# Minibinder design against a bacterial PilZ domain-containing protein

Target sequence: MNMDERRDFVRLKKRIKVMYKVIVDRFASTAVPPNITYTDTLSGNGMTFMSAKKIDEGVKLDITFEIEDGKKQGIDTAGVVLGSKQLDGGEHEIRVKFTDIDEPQKDRLARYVMREQVKTKKK

Starting binder sequence: QTLEEIVKEEMKKYGGGGFSEKKLFRIYFRVINKYEESDDDMDENEVSLEISTILKKLLKKLEEEAKKKERKKKKKKKKQ

Predicted structure:
Amino acid sequence: MNMDERRDFVRLKKRIKVMYKVIVDRFASTAVPPNITYTDTLSGNGMTFMSAKKIDEGVKLDITFEIEDGKKQGIDTAGVVLGSKQLDGGEHEIRVKFTDIDEPQKDRLARYVMREQVKTKKK
Amino acid sequence: QTLEEIVKEEMKKYGGGGFSEKKLFRIYFRVINKYEESDDDMDENEVSLEISTILKKLLKKLEEEAKKKERKKKKKKKKQ
Repeated sequence: MNMDERRDFVRLKKRIKVMYKVIVDRFASTAVPPNITYTDTLSGNGMTFMSAKKIDEGVKLDITFEIEDGKKQGIDTAGVVLGSKQLDGGEHEIRVKFTDIDEPQKDRLARYVMREQVKTKKK
Repeated sequence: QTLEEIVKEEMKKYGGGGFSEKKLFRIYFRVINKYEESDDDMDENEVSLEISTILKKLLKKLEEEAKKKERKKKKKKKKQ
């Protein structure tokens, strides 16, 4: 279903710590530690982040991150990799679409992104 | 403060009702943040691996202790 392909989400360029696990790989079948990375961009429907290893399009992820909106509880969501691009030095930029973020968390995230974007543009 | 000590501290904060996958994710996140305060040049993914080893040990120990206490409780109650 493609009902959440809205183009009105703003992309915030901000470095935010992200934890993720690959769902369909060894992650689901073994007690593997989560991967730690940082975003390049964040929006209400997705993110880009950096990875030392390539992650193929279609790979499903469990994702957790925190935003500074007055709460300590993180945002949890599943996501799917839309693509990756290898950069200089061997790192990969991974593009992810959120696939099951519930409406309260999505609203929380969208409000945060809009607020932070306004701060950046006031300069 | 050692990484294991930090893990134990964070586990106490989330220990009510058992350790779900989401609670364990949160523990990783907070332990890494706290450990970074003492070593900002650390490799976060190597630390994540070390945390997994520590958690496997501590969770197994907690499970074994719970099983032993339940067996002792049942035996004492039946004999009285």

All structures and effects on binding described here were computed, not measured.

## 1. Ile32Phe

With Ile32Phe, the binder was predicted to hold the target far less firmly. Ile32, in the binder's second helix, had packed against the target's Ile36. The aromatic ring may not have fitted this version of the interface, but the candidate gave no reliable complex to inspect.

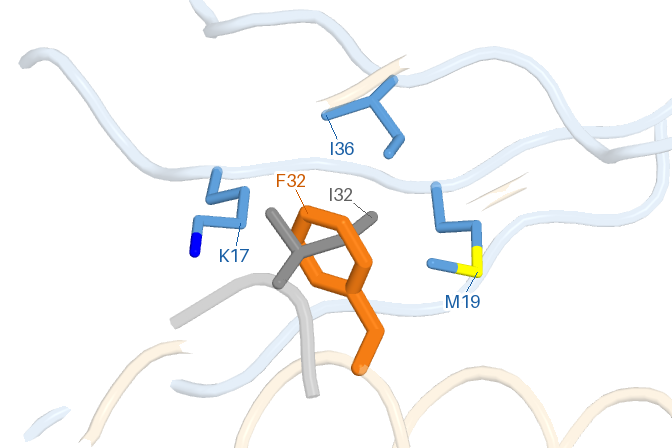
Ile32Phe beside target Lys17, Met19 and Ile36, with the old side chain gray, the new one orange and target residues blue. Each close-up shows one of several predicted models, with close polar atoms joined by dashes; only those that persist from model to model count as bonds in the text.

## 2. Ser52Leu

Carrying Ser52Leu, the binder was greatly impaired in predicted binding. Ser52, in the third helix, had rested on the target's Pro33. Leucine would ordinarily suit a proline ring, and with no dependable placement of the binder, the loss went unexplained.

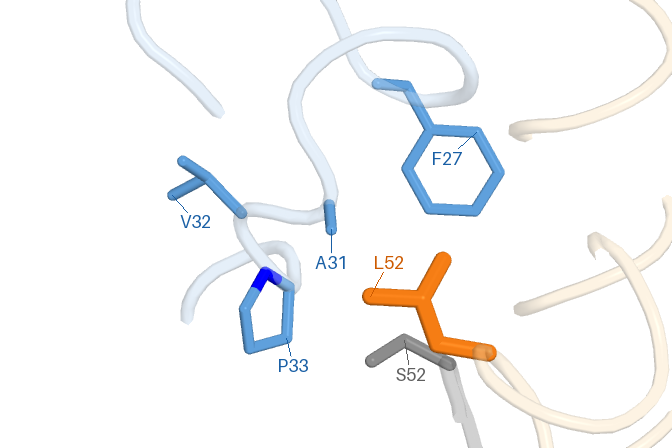
Ser52Leu with target Phe27, Ala31, Val32 and Pro33.

## 3. Ser48Gln

With Ser48Gln installed, the design was expected to be a far inferior binder. Ser48, also in the third helix, had hydrogen-bonded to the backbone of target Pro34. The binding mode became uncertain, perhaps because glutamine was too long to make that close-range bond.

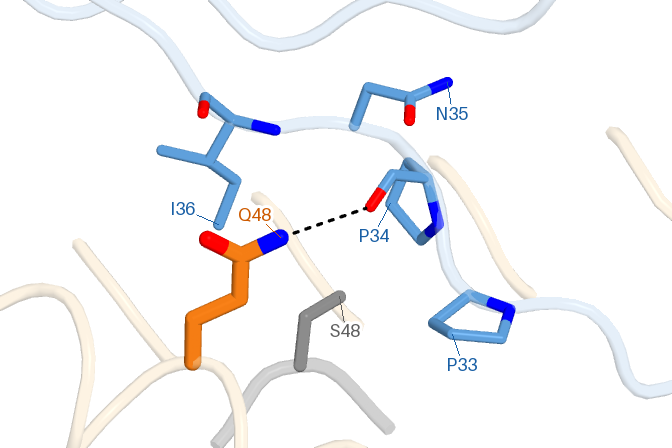
Ser48Gln with target Pro33, Pro34, Asn35 and Ile36.

## 4. Glu44Asp

Computed binding strength for Glu44Asp seemed level with that of the starting design, which was retained. Glu44, in the third helix, had formed a salt bridge with target Lys17, packed against Ile36 and Tyr38, and hydrogen-bonded to Tyr38. The shorter aspartate kept Lys17 and Ile36 but lost Tyr38, apparently at little cost.

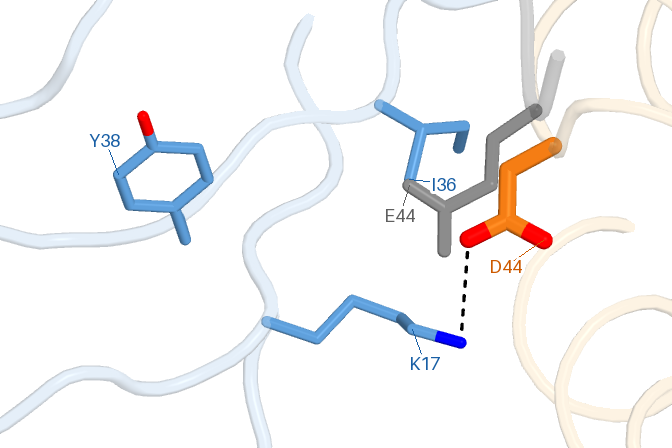
Glu44Asp with target Lys17, Ile36 and Tyr38.

## 5. Glu44Ala

The Glu44Ala candidate's affinity was estimated to be close to that of the starting design, and it was not adopted. Alanine kept only the packing against target Ile36. Even the salt bridge thus looked dispensable, possibly because the binder's Glu36 also paired with target Lys17.

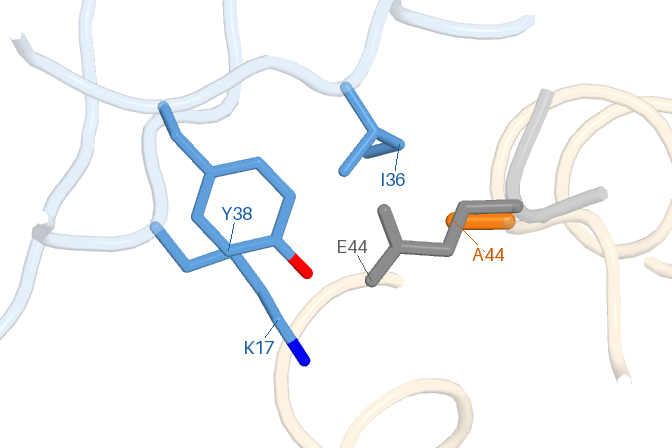
Glu44Ala with target Lys17, Ile36 and Tyr38.

## 6. Asn33Tyr

Predicted affinity for Asn33Tyr went down sharply, and no convincing complex emerged. Asn33, in the second helix, had hydrogen-bonded to target Lys17. A bulky ring probably could not offer the same bond in the space used by a small amide.

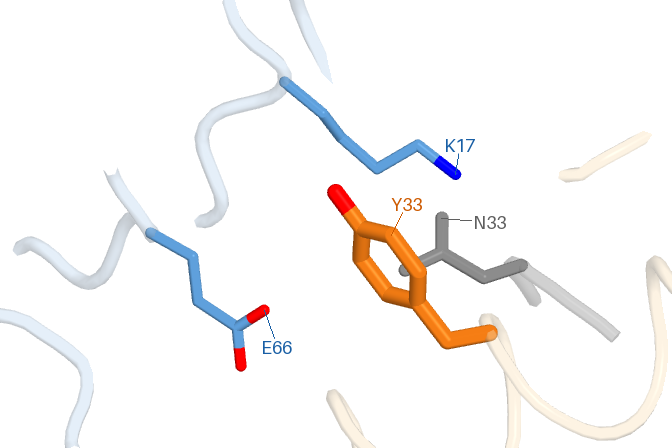
Asn33Tyr with target Lys17 and Glu66.

## 7. Phe25Tyr/Glu44Asp

With Phe25Tyr/Glu44Asp, the modelled binder held the target less firmly. Phe25, in the second helix, had packed against target Met19, Lys21, Pro34 and Thr64. Tyrosine kept only Met19 and Lys21, and the binder's Tyr28 lost its hold on Met19. Asp44 retained the Lys17 salt bridge, Ile36 packing and Tyr38 hydrogen bond. Since Glu44Asp alone had been neutral, the likelier cause was the added hydroxyl at a largely nonpolar site.

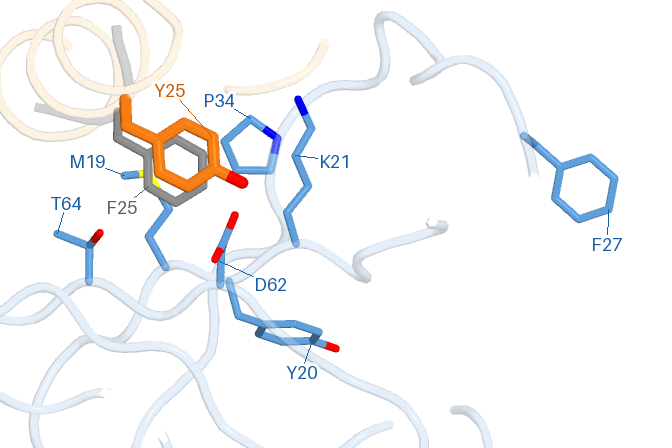
Phe25Tyr with target Met19, Lys21, Pro34 and Thr64.

## 8. Tyr28Trp/Glu36Asp

Carrying Tyr28Trp/Glu36Asp, the binder was severely impaired in computed binding. In the second helix, Tyr28 had lain against target Met19, Pro33 and Pro34, while Glu36 had formed a salt bridge with Lys17. The larger ring might have crowded the target, or the shorter acid might have fallen short. Neither was tested alone, and the complex was too uncertain to tell.

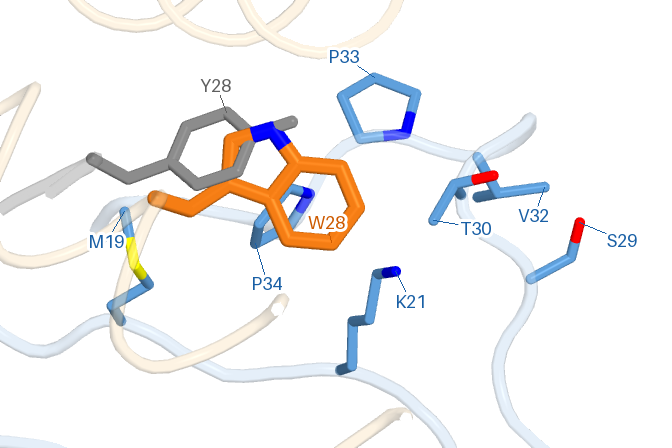
Tyr28Trp with target Met19, Val32, Pro33 and Pro34.

## 9. Phe25Leu

With Phe25Leu installed, the design was predicted to be a superior binder, and it became the best design so far. Leucine kept target Met19, Pro34 and Thr64, gave up Lys21, and reached the strand residues Asp62 and Ile63.

Elsewhere, the binder's Lys22 gained a salt bridge with target Asp100, and its Arg26 hydrogen-bonded to Thr64 and the Phe65 backbone. Binder Ile32 lost target Ile36, and Glu44 lost Tyr38. The compact, branched side chain may have let the helix settle closer to the target's strands.

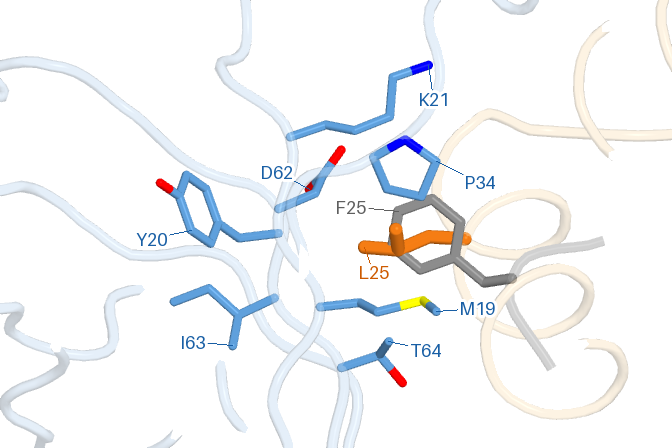
Phe25Leu with target Met19, Lys21, Pro34, Asp62, Ile63 and Thr64.

## 10. Arg26Leu

Modelled binding strength for Arg26Leu seemed far lower than for the best design so far. Arg26 had formed salt bridges with target Glu66 and Asp76, hydrogen-bonded to Thr64 and the backbones of Phe65 and Ile75, and packed on Gly74. Leucine made no lasting contact. Binder Lys22 also lost Asp100, and Leu25 lost Asp62 and Ile63, while the earlier contacts of Ile32 and Glu44 returned. Arginine's charge and hydrogen-bond donors appeared to anchor the helix to this acidic patch.

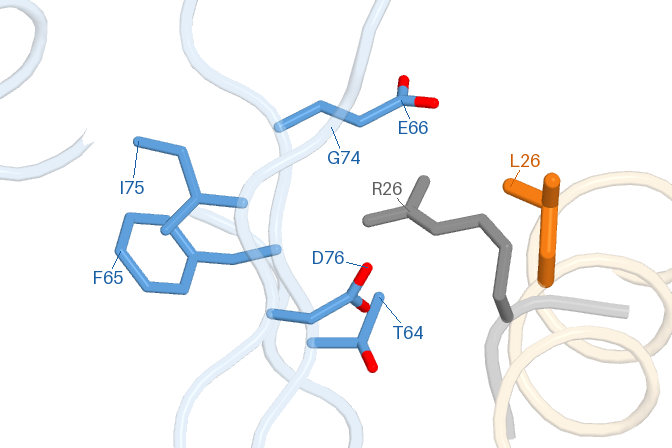
Arg26Leu with target Thr64, Phe65, Glu66, Gly74, Ile75 and Asp76.

## 11. Leu25Val

The Leu25Val candidate's affinity was estimated to be lower than that of the best design so far. Of leucine's target partners, valine touched only Thr64. The binder's Lys22 salt bridge and Arg26 hydrogen bonds to Thr64 and Phe65 disappeared, and Ile32 and Glu44 again recovered their earlier contacts. Valine was probably too short to fill the site.

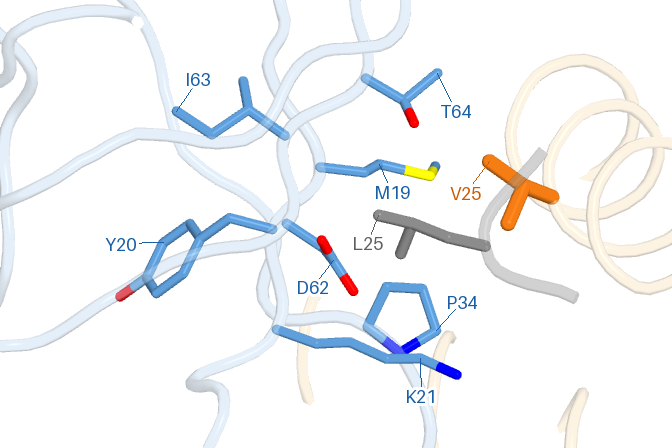
Leu25Val with target Met19, Pro34, Asp62, Ile63 and Thr64.

## 12. Phe29Glu

Predicted affinity for Phe29Glu fell steeply, leaving no credible binding mode. Phe29, in the second helix, had covered target Lys17, Met19, Thr64, Phe65 and Glu66. Glutamate presumably sacrificed that broad packing while placing a negative charge near Glu66.

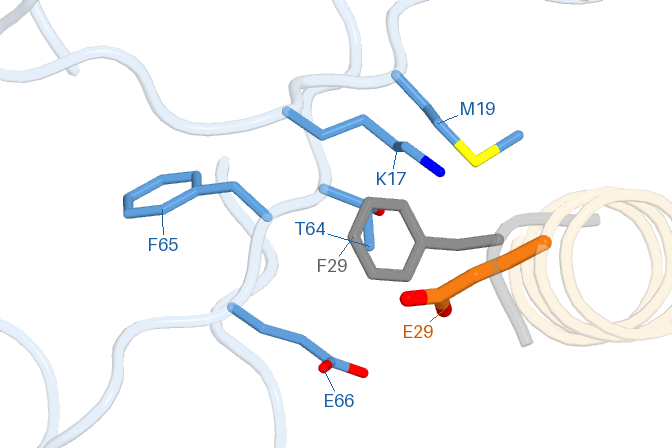
Phe29Glu with target Lys17, Met19, Thr64, Phe65 and Glu66.

## 13. Ile32Phe/Ser52Phe

With Ile32Phe/Ser52Phe, the binder was predicted to hold the target more firmly, and both substitutions were carried forward. Ile32 had by then packed only on target Met19, whereas Phe32 reached Ile36 too. Ser52 had merely grazed the target from Thr30 to Pro33. Phe52 packed along that stretch and against Phe27 and Pro34, a surface suited to a broad ring.

Binder Glu21 gained a salt bridge with the target's Arg26, and Lys22 met target Thr77. Binder Tyr28 and Leu49 lost Pro33, and Glu44 lost Lys17. Ile32Phe alone and leucine at 52 had both fared badly in the starting design, so the gain may have depended on the pairing, on Leu25 or on the ring at 52. Neither substitution could be credited alone.

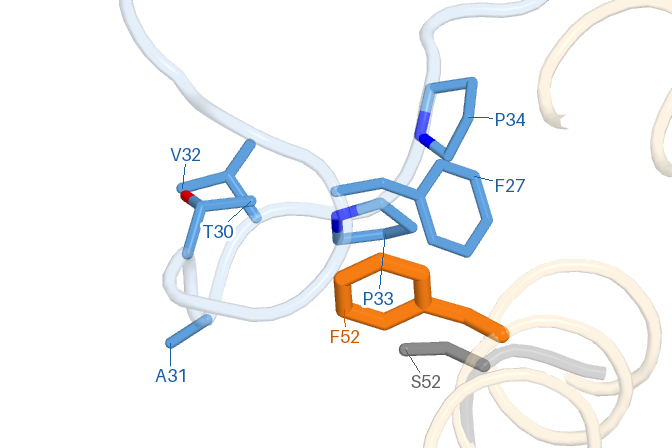
Ser52Phe with target Phe27, Thr30, Ala31, Val32, Pro33 and Pro34.

## 14. Leu24Tyr/Glu44Asp

Carrying Leu24Tyr/Glu44Asp, the binder was greatly impaired in predicted binding and could not be placed reliably. Leu24, in the second helix, had packed against target Phe27, while Glu44 had only brushed Ile36. Crowding by tyrosine was the more plausible cause, although Glu44Asp had been shown neutral only in the starting design.

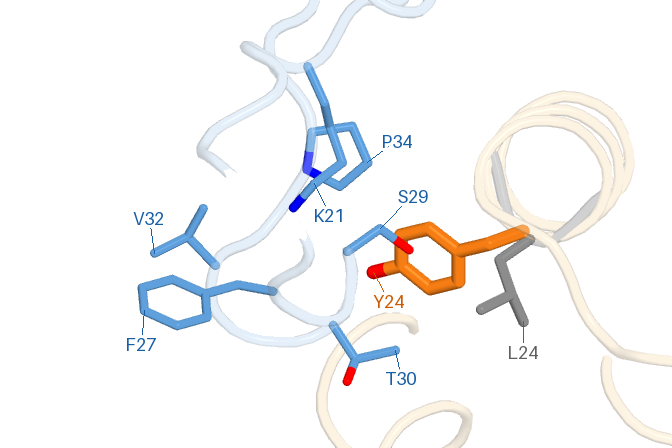
Leu24Tyr with target Lys21, Phe27, Ser29, Thr30, Val32 and Pro34.

## 15. Ala66Met

With Ala66Met installed, the design was expected to be an equivalent binder, and the substitution was not kept. Neither side chain at this third-helix position made steady contact with the target, so the added bulk apparently had nothing to engage.

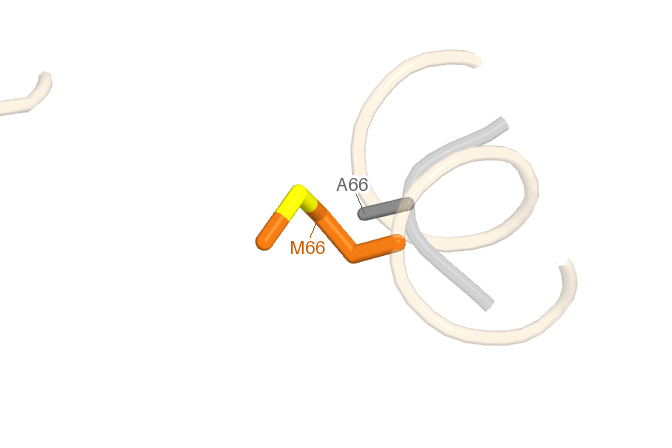
Ala66Met, with no target residue near enough to be drawn.

## 16. Leu25Met

Computed binding strength for Leu25Met seemed far lower than for the best design so far. Leu25 had fitted among target Met19, Pro34, Asp62, Ile63 and Thr64, but methionine yielded no trustworthy complex. Both are hydrophobic, which suggested that leucine's shape mattered, though the contacts could not explain so large a loss.

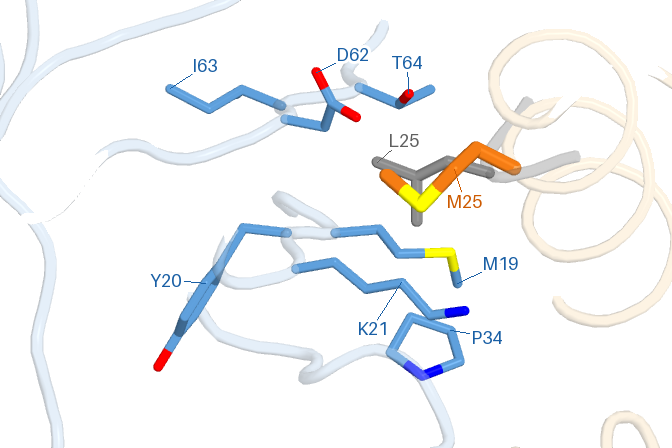
Leu25Met with target Met19, Pro34, Asp62, Ile63 and Thr64.

## 17. Tyr28Gln

The Tyr28Gln candidate's affinity was estimated to be higher, making it the best design so far. Glutamine kept tyrosine's packing against target Met19 and Pro34 but left Phe27. Binder Glu44 regained Tyr38 and Leu49 regained Pro33, while Glu21 lost its salt bridges to target Lys21 and Arg26. The slimmer side chain may have eased crowding near the target's prolines, but the contacts gave no clear reason for the gain.

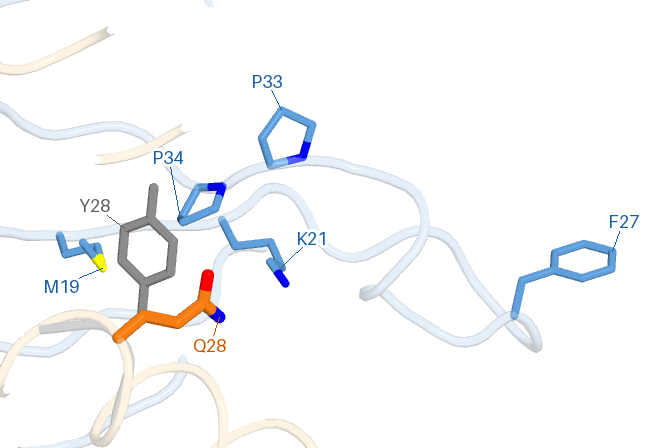
Tyr28Gln with target Met19, Phe27, Pro33 and Pro34.

## 18. Leu25Lys

Predicted affinity for Leu25Lys dropped sharply, and the binder's position became uncertain. Leu25 had packed against target Met19, Tyr20, Pro34, Asp62, Ile63 and Thr64. Despite the nearby Asp62, a long, charged side chain probably suited this snug site poorly.

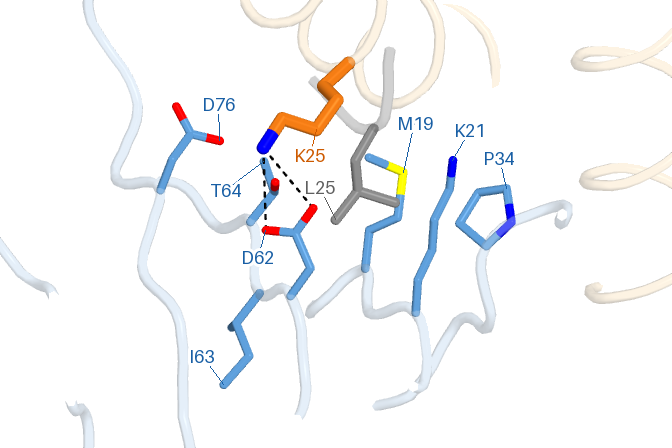
Leu25Lys with target Met19, Lys21, Pro34, Asp62, Ile63 and Thr64.

## 19. Leu62Ile

With Leu62Ile, the modelled binder held the target about as firmly, and the best design so far stood. Neither side chain at this third-helix position touched the target consistently, which fitted the neutral result.

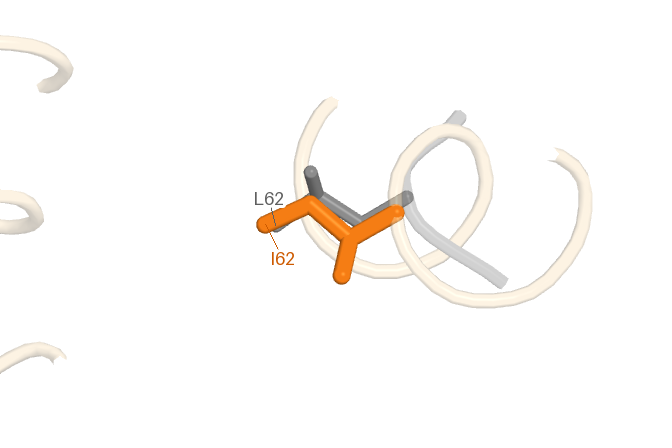
Leu62Ile, with no target residue within drawing range.

## The final design and what the target wants

The best design overall came from candidate 17 and carried Phe25Leu/Tyr28Gln/Ile32Phe/Ser52Phe. It was predicted to bind far better than the starting design, with a confidently modelled interface.

Final binder sequence: QTLEEIVKEEMKKYGGGGFSEKKLLRIQFRVFNKYEESDDDMDENEVSLEIFTILKKLLKKLEEEAKKKERKKKKKKKKQ

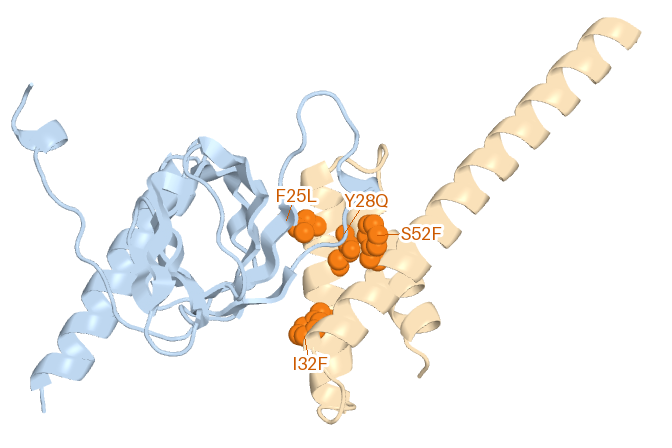
The final complex, with the target pale blue, the binder pale orange and the side chains that differ from the start as orange spheres.

The predictions favored a closely fitted nonpolar center around the target's Met19, Pro34 and Thr64. Binder position 25 did best with leucine, ahead of aromatic, shorter, unbranched or charged alternatives. Phe29 supplied broad packing, and glutamine was preferred to tyrosine at 28. Phe32 and Phe52, favored together with Leu25 present, extended the packing to target Ile36 and the stretch from Thr30 to Pro34.

Around that center, the predictions favored keeping the binder's Arg26 facing target Asp76, and its short polar Asn33 and Ser48 bonded to Lys17 and the Pro34 backbone. Binder Lys22, Arg30 and Glu36 paired with target Asp100, Glu66 and Lys17, respectively, though none was tested alone. Binder positions 44, 62 and 66 offered no gain from the substitutions tried.

The predictions argued against removing the charge at 26, adding one at 25 or 29, or enlarging 33 or 48. Larger rings at 24 and 28 were also suspect, though tried only in pairs. Because the same substitution appeared in both a loss and a gain, each preference should be read in the context of its neighbors.